# Shaping a minibinder against a Kazal-like domain protein

An arginine on a target loop, offering a positive charge at the end of a long side chain, was the most distinctive residue of this site. It belonged to a Kazal-like domain-containing protein from Myxococcota, and the sequence used may represent just one domain.

Target sequence: MIRTLLIALALAGCSGPTPTPTPTPTPTPSPTPDPTPTPTAEPTAGSTPKADGASCLAPGDCQSGVCEGEGCGPDRPGTCAAKARACTRDLRPYCGCDGQTFRTSGSCPGQRFSARSECP

Starting 92-residue minibinder: QSRLERLARKQAELLAENLDNVNADYVANWIREEAAEETGGGSRAEMREVFRHMRRLARQEPPEKRERLLRLIERIIRAWEEENGVRLFPGQ

In silico complex, binder last:
């Protein structure tokens, strides 16, 4: 009885003899899930690079580093393509998704584009 | 020789009409493939000959295109050299 009463009252002041305040830090989860975002289970199929012929949104989705095709958004995905391949022997303009014209093979654009023409 | 000169002329003329934003890796591979078809080989010496002709032709272009075309040809040479792991013009 007496010990309990003393402790309760000491809470009001700085309790000298009971510096047990230390034990509470348990919940400092610096272990905070800082790390957890990693297992975003569906980090977009982009975590493992895809083989040639697979759908893609960016070059990093592809083992080859090449994601090509008409369409600049997710509604019209591109296709992974080999870096070394047979391409028609010409120089054709494309309008890049960045709004800059680029020139390469008419059959191997090598990147995503909005039109098979110079940009306006 | 004469075939390699025709290839070089074809490429130099095409590039002179298309100076901006050309994919150098693609053109280097295109030239390699055509040189191989013309000679059965596409050797280092044959590629050096093609690019030497292309440089010569580029130096004949009007001043407004000359420097830009030469720079483009040098980019294509480097793309070829990187892909093949050799230098075409050492001591340059």
């Amino acid at each position: 009885m007496i010990r309990t009463l003393l402790i309760a009252l000491a809470l009001a002041g700085c309790s000298g003899p009971t510096p047990t305040p230390t034990p509470t830090p348990t919940p400092t989860p610096s272990p905070t899930p800082d790390p957890t975002p990693t297992p975003t289970a569906e980090p977009t199929a982009g975590s493992t690079p895809k083989a040639d012929g697979a759908s893609c949104l960016a070059p990093g989705d592809c083992q080859s580093g090449v994601c090509e095709g008409e369409g600049c958004g997710p509604d019209r995905p591109g296709t992974c393509a080999a870096k070394a391949r047979a391409c028609t022997r010409d120089l054709r303009p494309y309008c890049g998704c960045d709004g800059q014209t680029f020139r390469t093979s008419g059959s191997c654009p090598g990147q995503r584009f909005s039109a098979r023409s110079e940009c306006p | 020789q004469s075939r390699l000169e025709r290839l070089a002329r074809k490429q130099a003329e095409l590039l002179a009409e298309n100076l901006d934003n050309v994919n150098a890796d693609y053109v280097a591979n295109w030239i390699r493939e055509e040189a191989a078809e013309e000679t059965g080989g596409g050797s280092r010496a044959e590629m050096r000959e093609v690019f030497r002709h292309m440089r010569r032709l580029a130096r004949q272009e009007p001043p407004e295109k000359r420097e830009r075309l030469l720079r483009l040809i040098e980019r294509i040479i480097r793309a070829w050299e990187e892909e093949n792991g050799v230098r075409l013009f050492p001591g340059q």

That arginine, target R89, met E33, E34 and E37 on the binder's second helix, which also carried Y26 and W30. Binder L14 and N18 rested against target L91, while the backbone of binder D20, N21 and N23 hydrogen-bonded to R103 on a target strand.

All structures and binding outcomes here came from computation, not measurement. Each candidate was made from, and compared with, the best design so far, called the parent. Changes always refer to binder residues.

## 1. L15Q, V22T and Y26F

L15 grazed target L91, and V22 grazed L91 and R103. Y26 hydrogen-bonded to the backbone of target T88 and D90 and lay against L91, T104 and S105. Together, the changes were expected to hurt binding badly. No reliable bound structure emerged. Phenylalanine lacks tyrosine's hydrogen-bonding hydroxyl, a plausible cause, although Y26F was never tried alone.

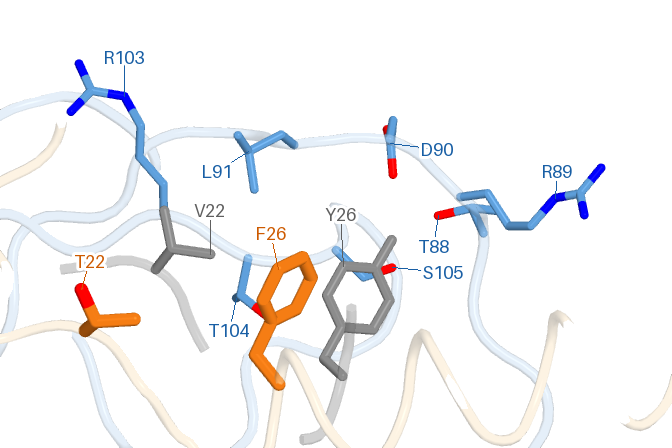
Y26F and V22T near target T88, D90, L91 and R103, with old side chains gray, new ones orange and target residues blue. Throughout, dashed lines are the polar contacts of just the one model drawn; the description keeps to bonds found in a majority of the models.

## 2. R6E, L14Y and E61Q

L14, on the first helix, touched target L91, whereas R6 and E61 had no lasting target contact. The candidate was a poorer predicted binder. Y14 lay against target D90 and L91 and hydrogen-bonded to the L91 backbone, and binder V22 also settled against L91. These added contacts did not explain the decline.

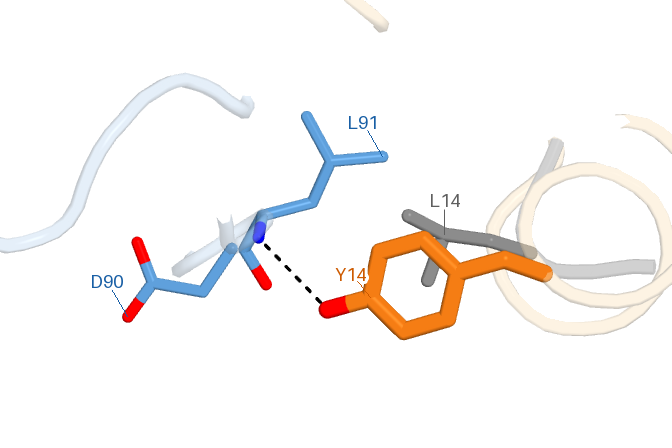
L14Y beside target D90 and L91.

## 3. E37R

E37 formed a salt bridge with target R89. Reversing its charge was predicted to diminish binding sharply. The binder could no longer be placed with confidence, probably because attraction to the arginine had become repulsion.

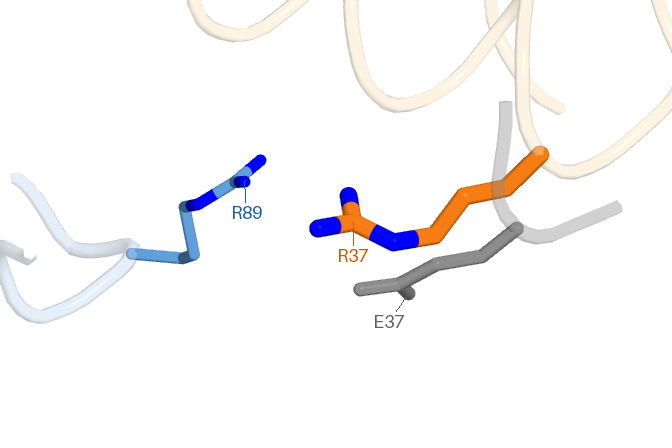
E37R beside target R89.

## 4. Q60E

Q60, on the third helix, made no consistent contact with the target. Glutamate there was expected to help, and this candidate became the parent. E60 found no steady partner either, so contacts did not explain the gain. Extra negative charge may have suited an arginine-bearing site from a distance.

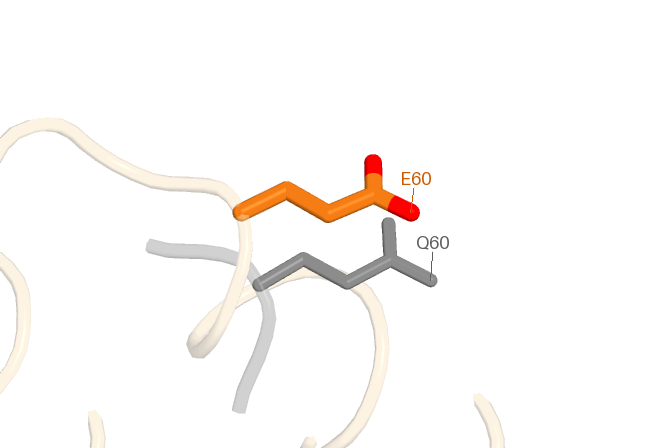
Q60E, with no target residue close enough to draw.

## 5. N18Q and W30D

Loop residue N18 leaned on target L91, and W30 covered target R89 and D90. The result was a far poorer predicted binder, with no dependable placement. Trading a broad aromatic ring for a short acid may have removed packing that charge could not replace, though N18Q could also have contributed.

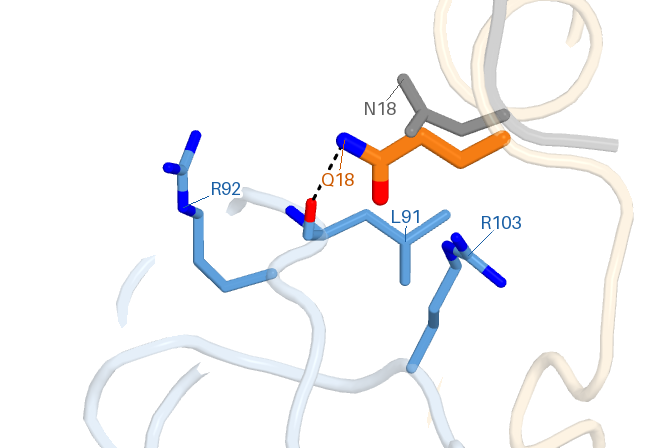
N18Q near target L91, R92 and R103.

## 6. V22A and R78E

In this parent, loop residue V22 sat against target L91, while R78 on the fourth helix had no regular target partner. The pair was predicted to diminish binding. The binder shifted: A22 met target V66, L14 met target R103, and E17 reached target F102 and the R103 backbone. Meanwhile, binder N18, D20 and N21 lost contacts with L91, R103 and T101, respectively. Alanine may have been too small to keep the loop seated, but its effect was not isolated.

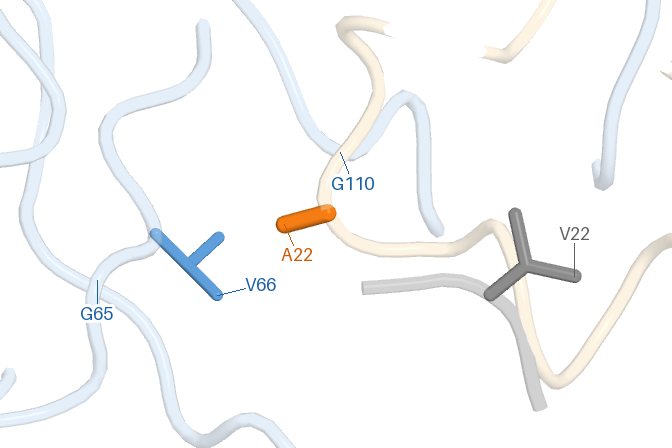
V22A near target G65, V66 and G110, with the old binder overlaid on the new pose.

## 7. V22I

This change added one carbon to the valine resting on target L91. It was expected to hurt greatly, and no convincing complex was found. The loop may have had little room for a larger side chain.

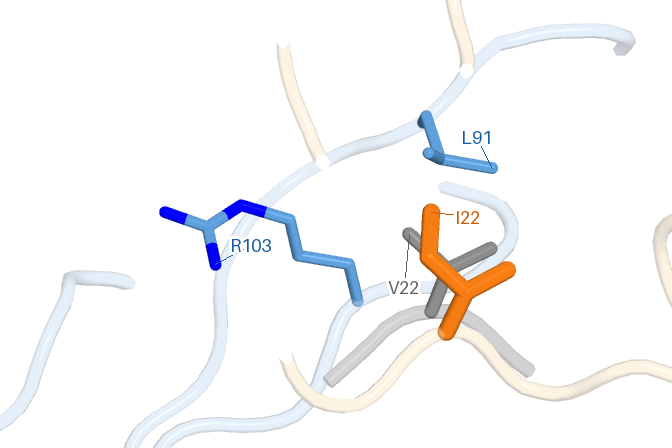
V22I beside target L91 and R103.

## 8. E33D, E34D and E37L

Each of these glutamates formed a salt bridge with target R89. Predicted binding diminished steeply, and the binder's position became uncertain. Aspartate keeps the charge but shortens the reach, while leucine removes the charge, so either kind of change could have been responsible.

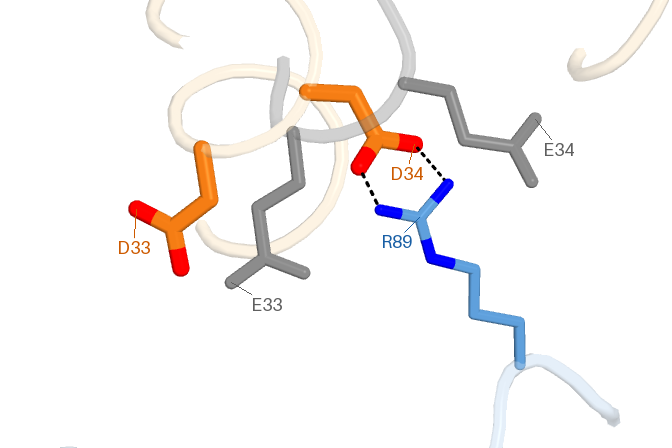
E33D and E34D beside target R89.

## 9. L15F and E34Q

L15 only brushed target L91, whereas E34 lay along target R89 and paired with its charge. This candidate was a much poorer predicted binder and lacked a trustworthy bound arrangement. Neutral glutamine cannot form a salt bridge, a likely cost, though the bulkier F15 may also have interfered.

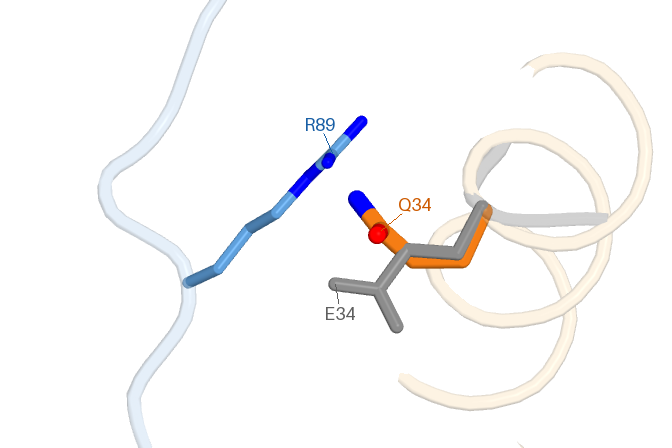
E34Q beside target R89, with the candidate overlaid on the earlier design's pose.

## 10. L15Y, N21F and N23W

L15 skimmed target L91. N21 touched target T101 and hydrogen-bonded to its backbone, and both asparagines paired backbone to backbone with target R103. The changes were expected to hurt severely, leaving no credible placement. Backbone bonds depend on loop shape, which large rings may have distorted, but no single change could be blamed.

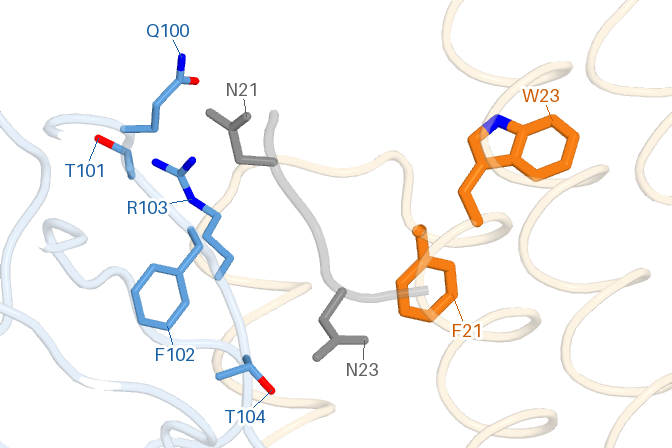
N21F and N23W near target T101, F102 and R103, overlaid on the earlier design's pose.

## 11. L14I and E38A

L14 contacted target L91, and E38 on the second helix had no persistent target contact. The combination was predicted to boost binding, so both changes joined Q60E in the parent. I14 still touched L91, and A38 remained without a target partner. Isoleucine may have fitted better, or alanine may have steadied the helix; their effects were not separated.

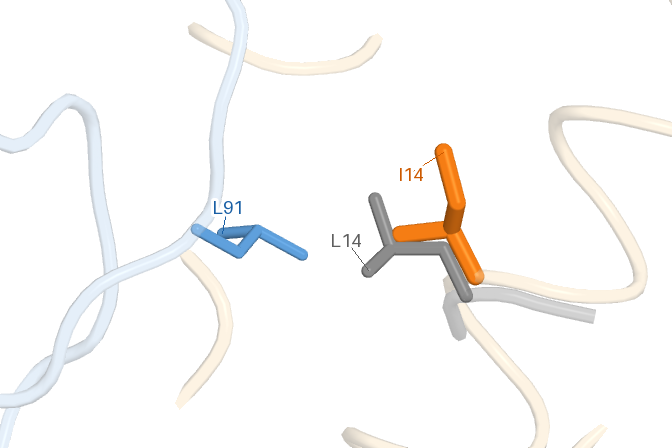
L14I beside target L91.

## 12. L7A and V22A

L7, on the first helix, had no stable contact with the target, while V22 pressed on target L91. Shrinking both gave a far poorer predicted binder with no reliable orientation. This second setback involving V22A suggested that valine's bulk mattered, although L7A might have loosened the binder's own fold.

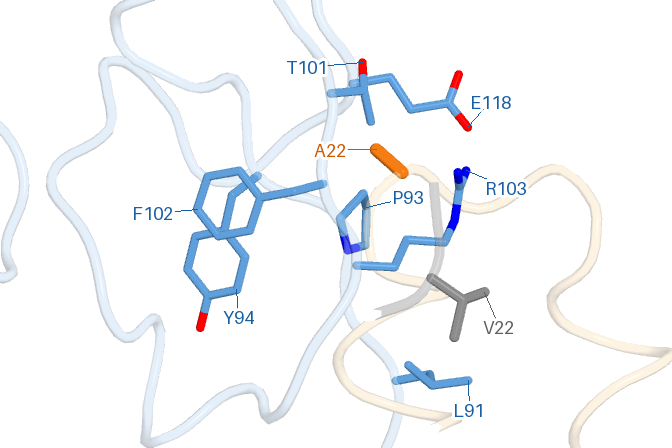
V22A near target L91, F102 and R103, overlaid on the earlier design's pose.

## 13. D20L and N23G

Both loop residues hydrogen-bonded to target R103 through their backbones. Replacing them was predicted to diminish binding greatly. No well-defined complex remained. Glycine may have made the loop too flexible, or leucine may have been ill-suited to a polar position.

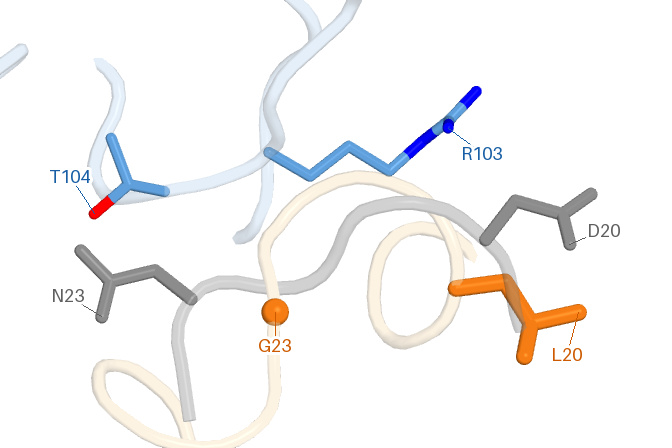
D20L and N23G near target R103 and T104, overlaid on the earlier design's pose.

## 14. Q11H, D20T and V86E

The D20 backbone bonded to target R103; neither Q11 on the first helix nor loop residue V86 steadily touched the target. This candidate was a better predicted binder, and all three changes passed into the parent. T20 kept the backbone bond and added hydrogen bonding to R103, presumably through its hydroxyl. That was a plausible source of the gain, but H11 and E86, though without steady contacts, could have contributed.

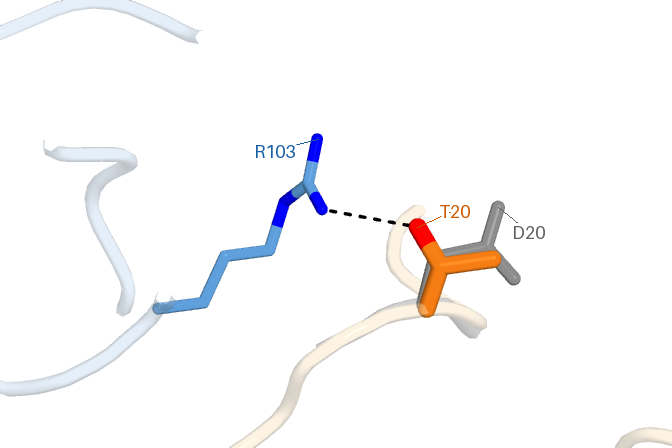
D20T beside target R103.

## 15. E34V

E34 held a salt bridge to target R89. Valine in its place was expected to hurt substantially, and the model gave no assured binding position. As with the candidates carrying E34D and E34Q, the outcome suggested that this position needed both charge and reach.

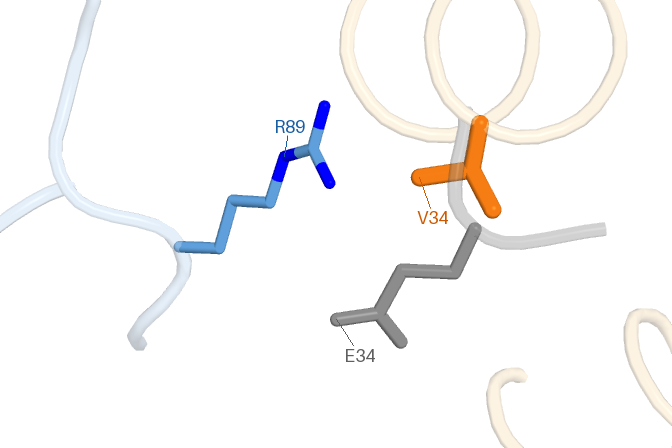
E34V beside target R89.

## 16. E33L and R87E

E33 paired with target R89, while binder loop residue R87 had no lasting target contact. The candidate was a poorer predicted binder. L33 only grazed R89, E87 found no steady partner, and binder Y26 gained packing against target D90. The lost salt bridge was the likeliest cause, though R87E was not tested separately.

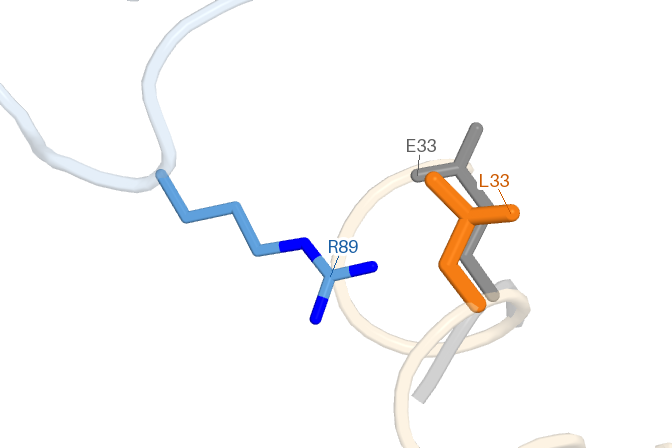
E33L beside target R89.

## The resulting design

Candidate 14 was the best overall and a far better predicted binder than the start, with a confidently modelled interface. It carried Q11H, L14I, D20T, E38A, Q60E and V86E.

Final sequence: QSRLERLARKHAEILAENLTNVNADYVANWIREEAAEATGGGSRAEMREVFRHMRRLAREEPPEKRERLLRLIERIIRAWEEENGERLFPGQ

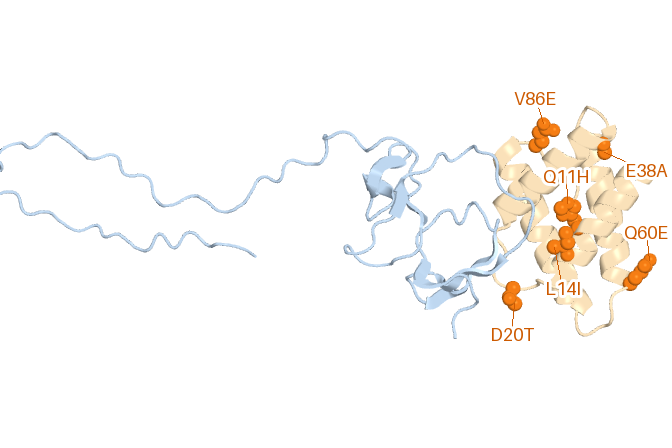
The final complex, with the target pale blue, the binder pale orange and side chains that differ from the start as orange spheres.

## What this target wanted from a binder

The predictions favored long, acidic side chains at binder positions 33, 34 and 37 around target R89, with the aromatic W30 alongside. They also favored keeping Y26, which offered a ring for packing and a hydroxyl for the target backbone.

Around target L91, the preferred design used the aliphatic I14 and V22 together with N18, and valine appeared to be the best size tried at position 22. Along target R103, it used the small polar residues T20, N21 and N23, whose backbones made hydrogen bonds.

The predictions argued against shortening, neutralizing or reversing the glutamates facing R89, and against resizing V22. On weaker evidence, drawn only from combined changes, they also disfavored removing the Y26 hydroxyl or the W30 ring, and putting bulky hydrophobic residues or glycine in the loop beside R103.